The target is a protein-tyrosine-phosphatase from Burkholderiales.

Target sequence: MTSILTLCLGNICRSPLAQVVLARQLLGHSVSSAGLSAMVGYGADPLSIEVAQAHGLDLRGHRAQQVTLPLCQQADLILVMEETQRPWLEQRFPIVRGKVFRIGHYGGFDVEDPYGKSFEEFERAYAAIVQGAADWVERIHKL

Starting antibody Fv, with each chain numbered sequentially: VH: QVQLVQSGAEVKKPGASVKVSCKAFGYTFDDHLLHWVRQAPGQGLEWVGWILPDDGETNYAQKFQGRVTMTRDTSISTAYMELSRLRSDDTAVYYCARLGSTAGRSTIWGQGTMVTVSS VL: DIQMTQSPSSVSASVGDRVTIACRASESVYRFFNWYQQRPGKAPQLLIYAASNLASGVPSRFSGSGSGTDFTLTINSLQPEDFATYYCQQLGGGTQTFGGGTKLEIK

Co-folded model of the target and the binder:
């Protein structure tokens, strides 16, 4: 069993999508999400809910939470959306060094922030998340 | 349509408490943060806090910690803000509001409740 | 709590003028940042969300820009209905704060 924490900035657009994509493929594992500077208490962005729903995923129960030391300590693996988010987290919580990776690590890509943008940008973020998640699921199953 | 309707004006003495109500219409009350924001006469907006009606979770501005209590009754889609140990500088219009991320494209504000604190 | 410094505190301008209002956050709020308009005797109304997106029904003469700590609201070709008070707001980091306001007055 692996405990995975997905992180983005606000915890309303990208990391909730990553959470539900990974959770569907990693039965028997724990997947949670949080934000580096979260819109605490807010639900997922309506366009994230829409793109998730189009792919059989339900984000309507999501509530944004701020990343905390306990959340970081509980996680075996922490997946960020953009490379610049890794040092931001490591500087704040040095204990996470060695377990923080970009979700696009194996493909060498960032998942760009669709917040405030068109549905097309949310679809692009979803597709990138799915690709990154698939790469990680493959590696997690080898453990 | 979608609206927030607040209780009427209050006149209070220093040291008393006030409880303002805010009834929601036209949307699923449980699913959205409800904010409280105040505005003293001739002054700017000041965020007091929010409540999530679903589970009653609250988040208060540091200035109001220990003096404000936000509650709700989901059966009547109504939120409450109680402010205790009132002082003259608590005189303000108190708004309830649904702010932020229902597409991030509009907000809903109550009509405001004037609370006057005077000896 | 994140401090929001809004300037100027007031501006006198004429119909047709261009006005720029600034807001600075004490720490980065990324694009979790809104602008509000408040007409006298009325509740505030959302103008701009996510730093730069127009809210529903807001005319295109309004625009917002910025990310991180420095944000601006620009009003092109002022109309009579634009004379109001404007507030910035940050939504990051768990608590929320408003700027001190900018009163836009007719010259």
């Amino acid at each position: 069993m692996t405990s995975i924490l997905t992180l983005c900035l606000g915890n309303i657009c990208r990391s909730p999508l990553a959470q539900v994509v990974l959770a569907r493929q990693l039965l028997g594992h724990s997947v949670s999400s949080a934000g580096l500077s979260a819109m605490v208490g807010y639900g997922a962005d309506p366009l994230s809910i829409e793109v998730a729903q189009a792919h059989g995923l339900d984000l309507r129960g999501h509530r944004a939470q701020q990343v905390t030391l306990p959340l970081c300590q509980q996680a075996d693996l922490i997946l960020v959306m953009e490379e610049t988010q890794r040092p931001w987290l490591e500087q704040r919580f040095p204990i996470v060094r060695g377990k923080v990776f970009r979700i696009g690590h194996y493909g060498g890509f960032d998942v760009e922030d669709p917040y405030g943008k068109s549905f097309e940008e949310f679809e692009r973020a979803y597709a990138a998340i799915v690709q990154g998640a698939a790469d990680w699921v493959e590696r997690i199953h080898k453990l | 349509q979608v609206q927030l309707v607040q209780s009427g004006a209050e006149v209070k003495k220093p040291g008393a408490s006030v409880k303002v109500s805010c009834k929601a219409f036209g949307y699923t009350f449980d699913d959205h943060l409800l904010h409280w924001v105040r505005q003293a006469p001739g002054q700017g907006l000041e965020w007091v806090g929010w409540i999530l009606p679903d589970d009653g979770e609250t988040n208060y501005a540091q200035k109001f910690q220990g003096r404000v209590t936000m509650t709700r009754d989901t059966s009547i889609s109504t939120a409450y803000m109680e402010l205790s140990r009132l002082r003259s500088d608590d005189t303000a219009v108190y708004y309830c509001a649904r702010l932020g991320s229902t597409a991030g494209r509009s907000t809903i504000w109550g009509q405001g409740t004037m609370v006057t604190v005077s000896s | 709590d994140i401090q929001m410094t809004q300037s100027p505190s007031s501006v006198s301008a004429s119909v047709g003028d261009r006005v720029t209002i600034a807001c600075r956050a004490s720490e980065s709020v990324y694009r979790f940042f809104n602008w509000y308009q408040q007409r006298p005797g009325k509740a505030p109304q959302l103008l701009i969300y996510a730093a730069s997106n127009l809210a529903s029904g807001v005319p295109s003469r309004f625009s917002g820009s910025g990310s991180g700590t420095d944000f601006t609201l620009t009003i092109n070709s002022l109309q009579p209905e634009d004379f109001a008070t404007y507030y910035c707001q940050q939504l990051g980091g768990g608590t929320q704060t408003f700027g001190g306001g900018t009163k836009l007055e007719i010259k």

All the structures and binding outcomes that follow are computed predictions, and none has been measured.

Q: Heavy-chain Asp30 has no lasting contact with the target, while light-chain Asn53 rests against target Gly116 and hydrogen-bonds to its backbone. What happens with heavy-chain D30E + light-chain N53R?

A: The mutant ranks worse, and the starting design remains the incumbent. No reliable bound structure emerges. A long, charged arginine may be a poor substitute for a short amide next to the target's backbone, but the effects of the two swaps cannot be separated here.

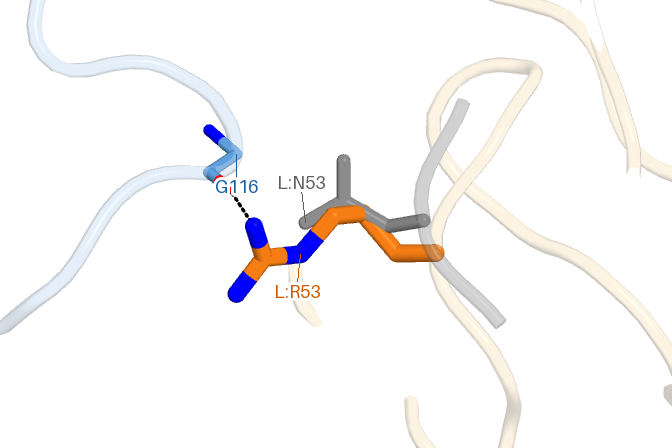
Light-chain N53R beside target Gly116, with the old side chain in gray, the new one in orange and the target in blue. In every panel, a dashed line is a polar contact in that particular model; the text follows the consensus of the predictions, so the two can differ.

Q: Light-chain Arg31 hydrogen-bonds to the backbone of target Tyr115, but sits near another positive charge, target Lys117. How does R31I fare?

A: It ranks about the same and is not kept. Isoleucine lies against Tyr115 without the hydrogen bond. Nonpolar contact and relief from charge repulsion may roughly repay that loss.

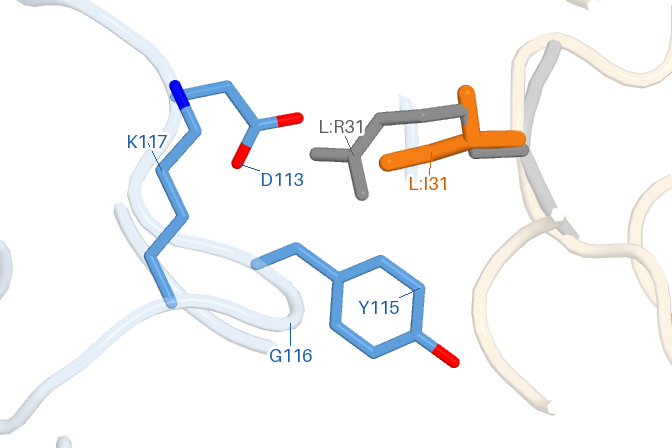
Light-chain R31I with target Asp113, Tyr115, Gly116 and Lys117.

Q: Heavy-chain Ala103, in CDR-H3, only grazes target Pro46. What does A103K do?

A: The calculation disfavors it, so alanine stays. The mutant cannot be placed on the target with confidence, which leaves open whether lysine's length or its charge is responsible.

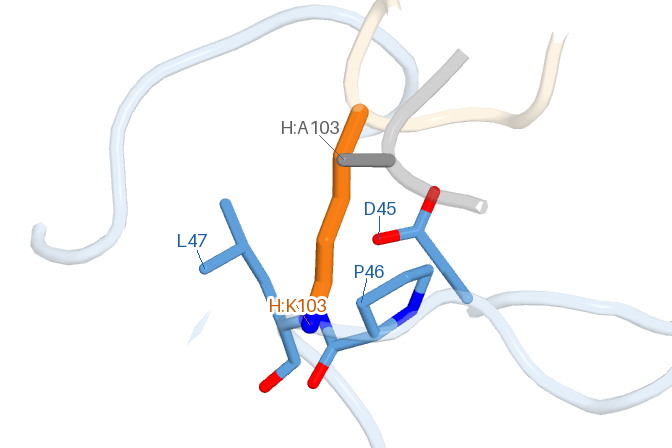
Heavy-chain A103K, laid onto the incumbent's pose, near target Asp45, Pro46 and Leu47.

Q: Light-chain Asn53 touches target Gly116 and bonds to its backbone. What follows from N53K alone?

A: This mutant ranks worse and is dropped, with its binding position unresolved. Both long, positive replacements have now appeared in disfavored mutants. The site may suit a compact amide, and nearby target Lys117 could make added positive charge unwelcome.

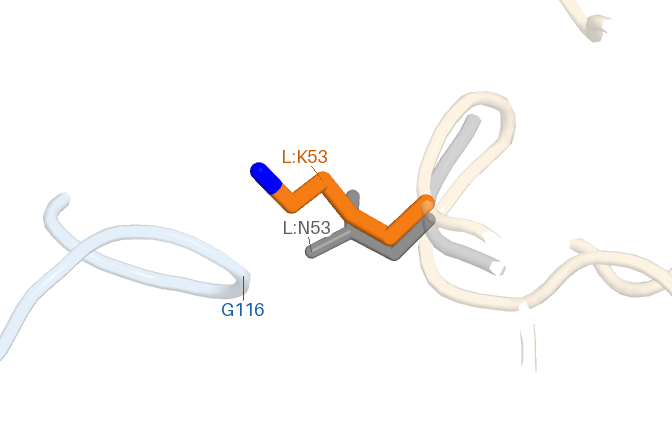
Light-chain N53K next to target Gly116.

Q: Heavy-chain Leu33, in CDR-H1, nestles against target Gly41 and Tyr42. How does the aromatic swap L33F compare?

A: It is disfavored, and leucine is retained. There is no dependable model of the new contacts, but a broad, rigid ring plausibly needs more room than this stretch of target loop allows.

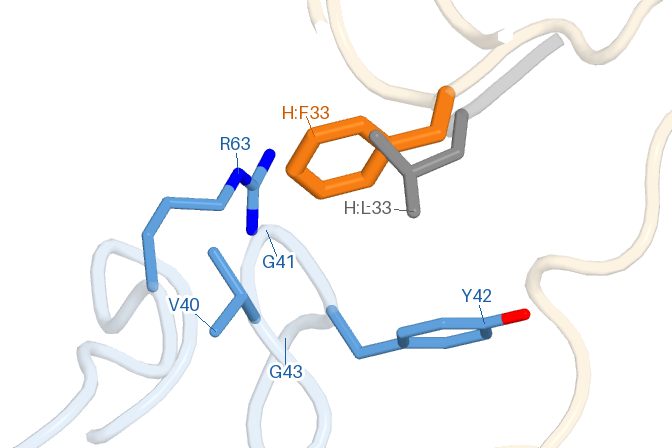
Heavy-chain L33F, superimposed on the incumbent's pose, with target Val40, Gly41, Tyr42 and Arg63.

Q: Light-chain Gly94, in CDR-L3, brushes target Ala38 and Val40. What comes of G94W?

A: The mutant ranks worse, leaving the incumbent unchanged. Its placement is uncertain. Tryptophan may crowd the target, or the binder's loop may need a backbone shape that glycine adopts most easily.

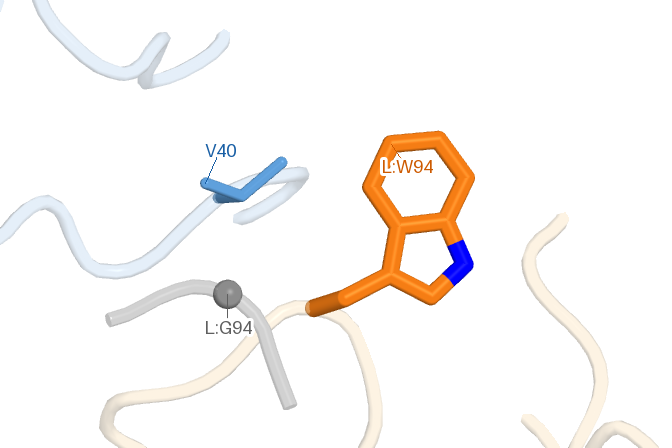
Light-chain G94W near target Val40.

Q: Light-chain Tyr30, in CDR-L1, leans on target Leu9 and Asp113 and hydrogen-bonds to the latter. Where does Y30H rank?

A: It ranks better and becomes the incumbent. Histidine keeps the Leu9 contact but gives up Asp113, while elsewhere heavy-chain Thr102 comes to rest on target Asp45. The smaller ring may let the Fv settle differently, so a lost hydrogen bond need not mean weaker predicted binding.

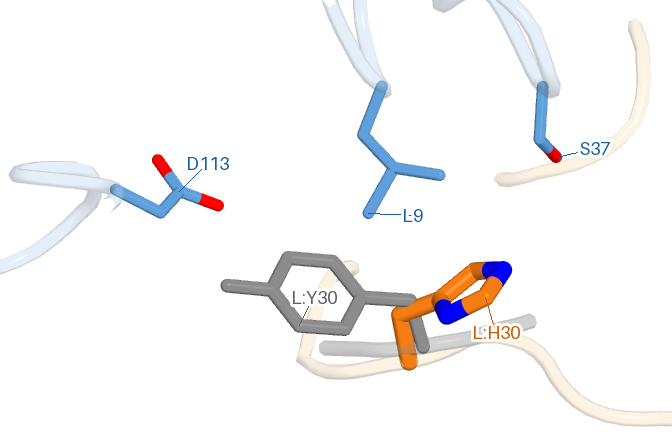
Light-chain Y30H with target Leu9, Ser37 and Asp113.

Q: With Y30H carried forward, light-chain Gly94 still lies at the fringe of target Ala38 and Val40. What about a flexible side chain, as in G94M?

A: The calculation strongly disfavors it, and glycine stays. Again no trustworthy complex is found. Since both a rigid ring and a flexible chain fare poorly, the likely difficulty is added bulk or the loss of glycine's backbone freedom.

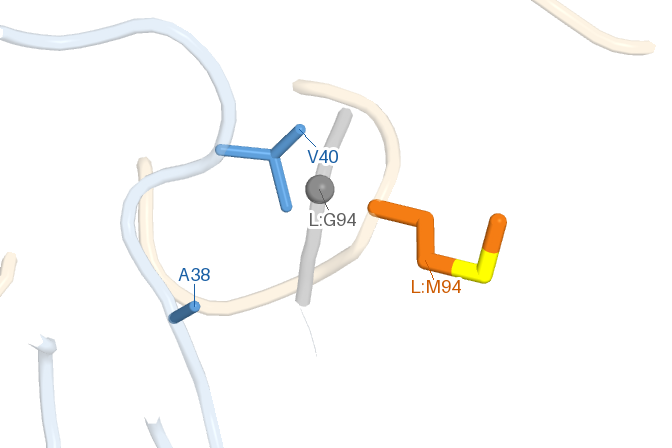
Light-chain G94M beside target Ala38 and Val40.

Q: Heavy-chain Arg105, in CDR-H3, makes only glancing contact with target Leu47. What is the effect of R105V?

A: The ranking is essentially unchanged, so the incumbent stands. Valine sits against target Pro46, and heavy-chain Ser101 gains a backbone hydrogen bond to target Tyr115. These added contacts do not explain the level result.

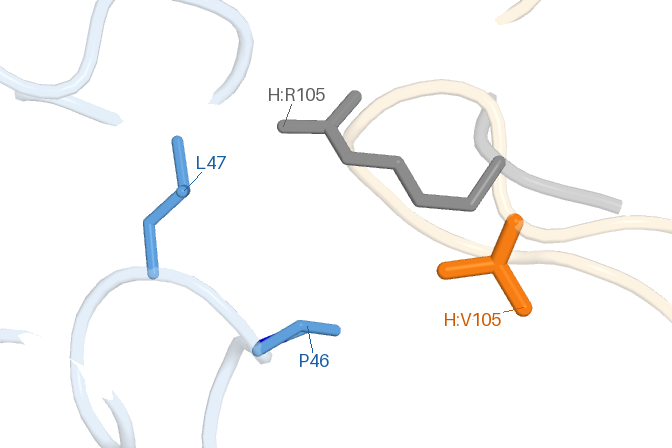
Heavy-chain R105V with target Pro46 and Leu47.

Q: In the same loop, heavy-chain Ser101 lies against target Tyr42. How is S101R judged?

A: It comes out about even and is not adopted. Despite its size, arginine only skims Tyr42. Its flexible chain may be accommodated without finding a useful partner.

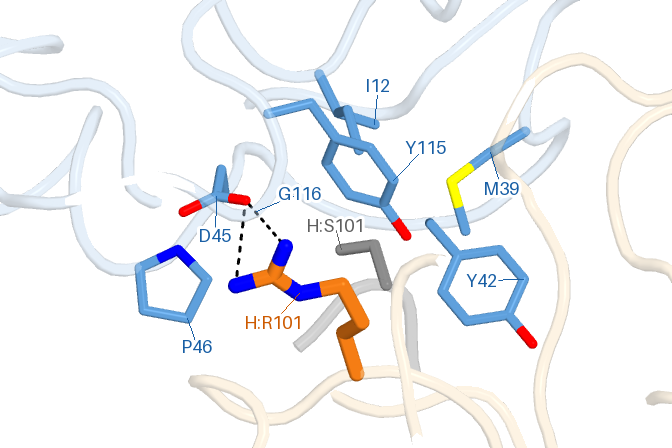
Heavy-chain S101R among target residues including Met39, Tyr42, Asp45 and Tyr115.

Q: Heavy-chain Asp31, in CDR-H1, uses its backbone to hydrogen-bond with target Arg63. Does D31Q move the ranking?

A: Hardly at all, and aspartate stays. Glutamine makes the same bond, although heavy-chain Ser101 loses its contact with target Tyr42. Because the bond comes from the main chain, the side chain's identity probably matters little to it.

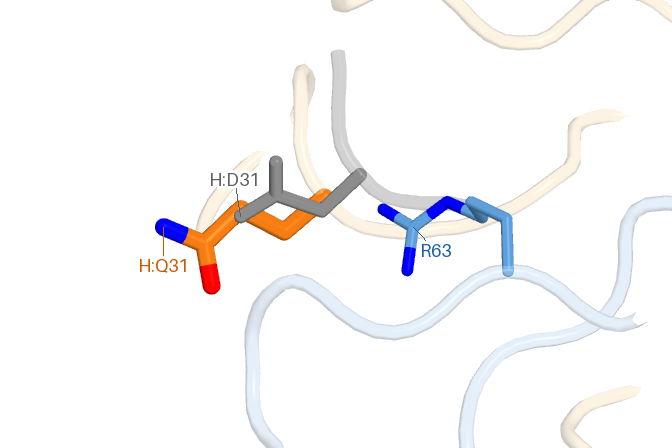
Heavy-chain D31Q near target Arg63.

Q: Heavy-chain Leu33 touches target Gly41 and Tyr42, and light-chain Phe32 sits among target Leu9, Gly10, Met39 and Tyr115. What results from heavy-chain L33I + light-chain F32N?

A: The mutant ranks far worse and is discarded, with no convincing bound arrangement. A small polar amide is unlikely to replace an aromatic ring in such a nonpolar patch. Yet isoleucine branches closer to the backbone than leucine and could also fit poorly, so neither swap takes the blame alone.

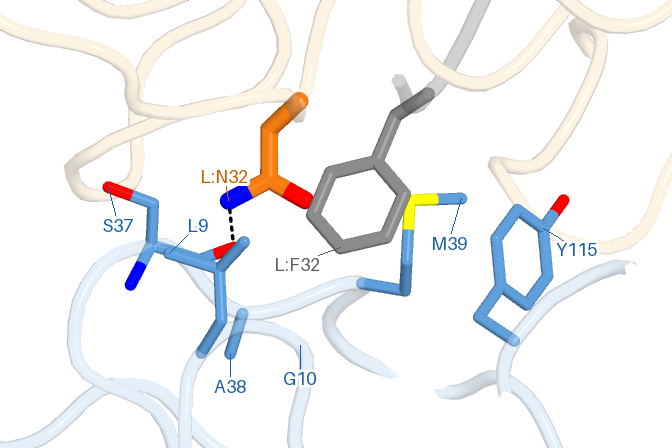
Light-chain F32N with target Leu9, Gly10, Met39 and Tyr115.

Q: The backbone of heavy-chain Asp31 bonds to target Arg63, and light-chain Gln96, in CDR-L3, hydrogen-bonds to target Tyr42. How does heavy-chain D31G + light-chain Q96Y do?

A: The pair is disfavored, and neither swap is kept. Glycine preserves the backbone bond to Arg63. The new tyrosine presses against Tyr42 and hydrogen-bonds to the backbone of target Val40 instead. Tyr42 may miss its polar partner, or glycine may loosen CDR-H1; this mutant cannot distinguish the two.

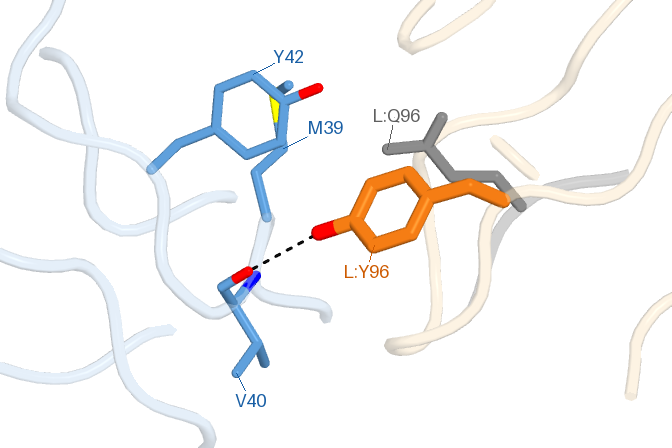
Light-chain Q96Y with target Met39, Val40 and Tyr42.

Q: Heavy-chain His35 also hydrogen-bonds to target Tyr42. What does the calculation make of H35W?

A: It ranks worse, so histidine remains. Tryptophan finds no stable target contact. Heavy-chain Asp54 gains a salt bridge to target Arg63, but heavy-chain Asp31, Leu33 and Thr102 lose their respective contacts with target Arg63, Gly41 and Asp45. The larger ring seems both to remove a hydrogen bond and to shift the surrounding interface.

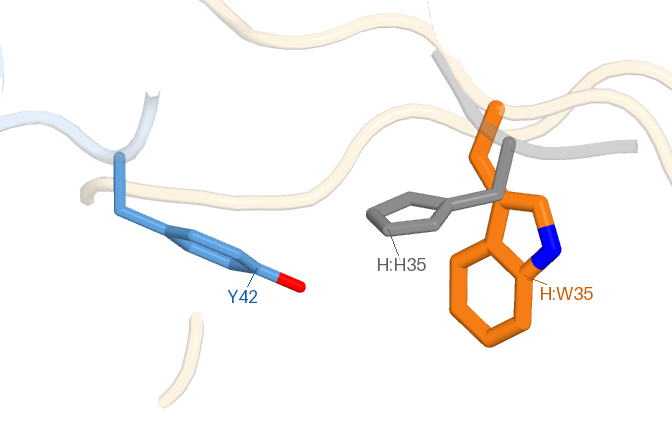
Heavy-chain H35W beside target Tyr42.

Q: Light-chain Gly92, in CDR-L3, just reaches target Ser37. What happens with G92V?

A: This mutant ranks far better and takes over as the incumbent. Valine fits against Ser37, and light-chain His30 now hydrogen-bonds to that same serine, although heavy-chain Trp50 loses contact with target Val40. Valine probably fills an empty space and may steady the loop. Two nearby glycines, light-chain 92 and 94, thus respond very differently to the side chains tried.

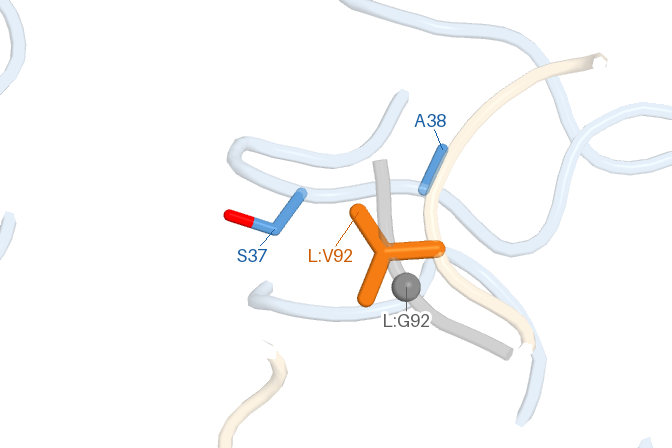
Light-chain G92V with target Ser37 and Ala38.

Q: The incumbent now carries light-chain Y30H + G92V. Heavy-chain Leu52 lies along target Arg63, and heavy-chain Leu99 has faint contact with target Tyr42. How does heavy-chain L52A + L99I compare?

A: It is favored by the calculation, and both swaps are carried forward. Ala52 scarcely reaches Arg63, which loses its bond to heavy-chain Asp31 and forms salt bridges with heavy-chain Asp54, Asp55 and Glu57. The backbone of Ile99 hydrogen-bonds to Tyr42. Trimming the leucine may give Arg63 access to the acidic CDR-H2 loop, but neither swap is tested alone, so the credit cannot be divided.

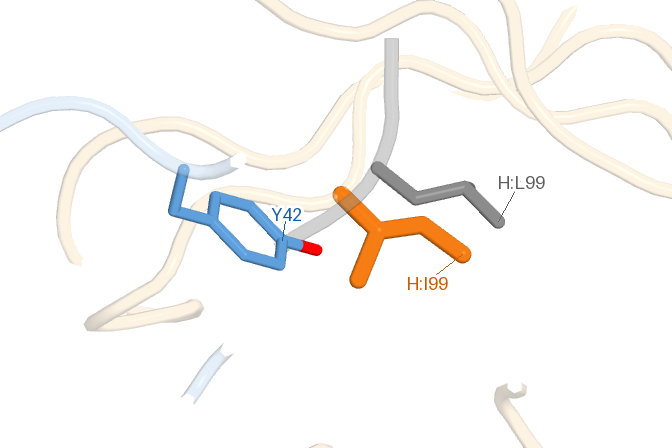
Heavy-chain L99I next to target Tyr42.

Q: Heavy-chain Asp54 now forms a salt bridge with target Arg63. What follows from D54I?

A: The mutant ranks roughly level with the incumbent, which stays. Isoleucine makes only marginal contact with Arg63. Neighboring heavy-chain Asp55 and Glu57 may supply enough negative charge to make this salt bridge dispensable.

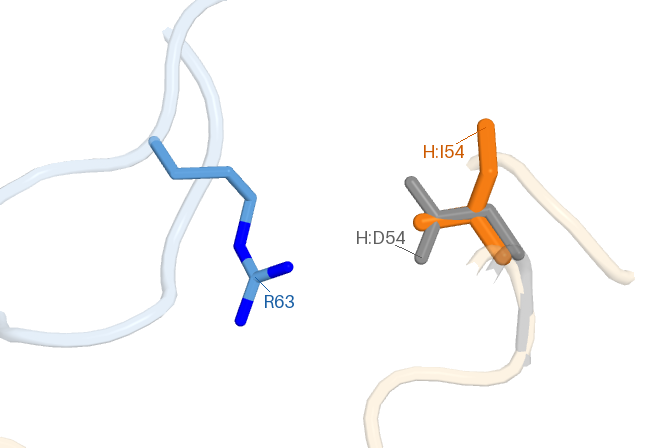
Heavy-chain D54I near target Arg63.

The best design overall combines light-chain Y30H + G92V with heavy-chain L52A + L99I. It ranks far better than the starting design, and its interface is predicted with confidence.

Final sequence: VH: QVQLVQSGAEVKKPGASVKVSCKAFGYTFDDHLLHWVRQAPGQGLEWVGWIAPDDGETNYAQKFQGRVTMTRDTSISTAYMELSRLRSDDTAVYYCARIGSTAGRSTIWGQGTMVTVSS VL: DIQMTQSPSSVSASVGDRVTIACRASESVHRFFNWYQQRPGKAPQLLIYAASNLASGVPSRFSGSGSGTDFTLTINSLQPEDFATYYCQQLVGGTQTFGGGTKLEIK

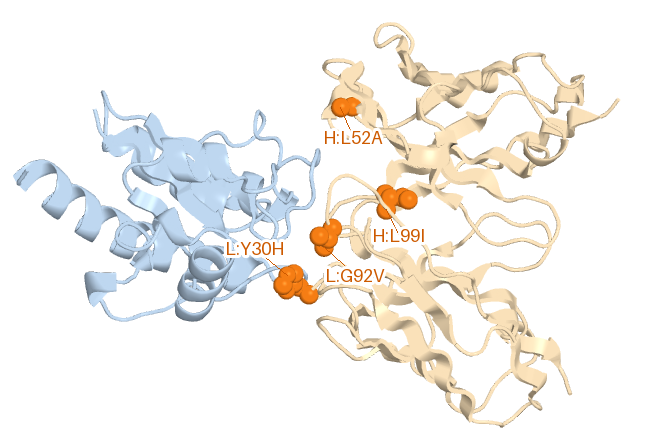
The whole final complex, with the target in pale blue, the binder in pale orange and the side chains that differ from the start as orange spheres.

What, then, does this target want from a binder? On the light-chain side, the predictions favor close, largely nonpolar packing. The aromatic Phe32 covers target Leu9, Gly10, Met39 and Tyr115, supported by Leu91 on target Met39 and Ala50 on target Tyr115. A small branched side chain at light-chain 92 and a compact polar ring at light-chain 30 together engage target Ser37, with the valine giving the clearest gain of any single swap. The short amide of light-chain Asn53 suits the backbone of target Gly116.

On the heavy-chain side, the predictions favor surrounding target Tyr42 with modestly sized residues: Leu33 and Ser101 for packing, and His35 and the backbone of Ile99 for hydrogen bonds. Heavy-chain Thr102 offers a polar partner to target Asp45. Target Arg63 is met by an acidic CDR-H2, in a design with a small residue at heavy-chain 52. Heavy-chain 31, 54, 101 and 105 and light-chain 31 each tolerate the single swap tried there, without benefit.

The predictions argue against larger aromatic rings at heavy-chain 33 and 35, lysine at heavy-chain 103 or light-chain 53, and bulky replacements for light-chain Gly94. Replacing light-chain Phe32 or Gln96 also looks risky, although that evidence comes only from paired swaps.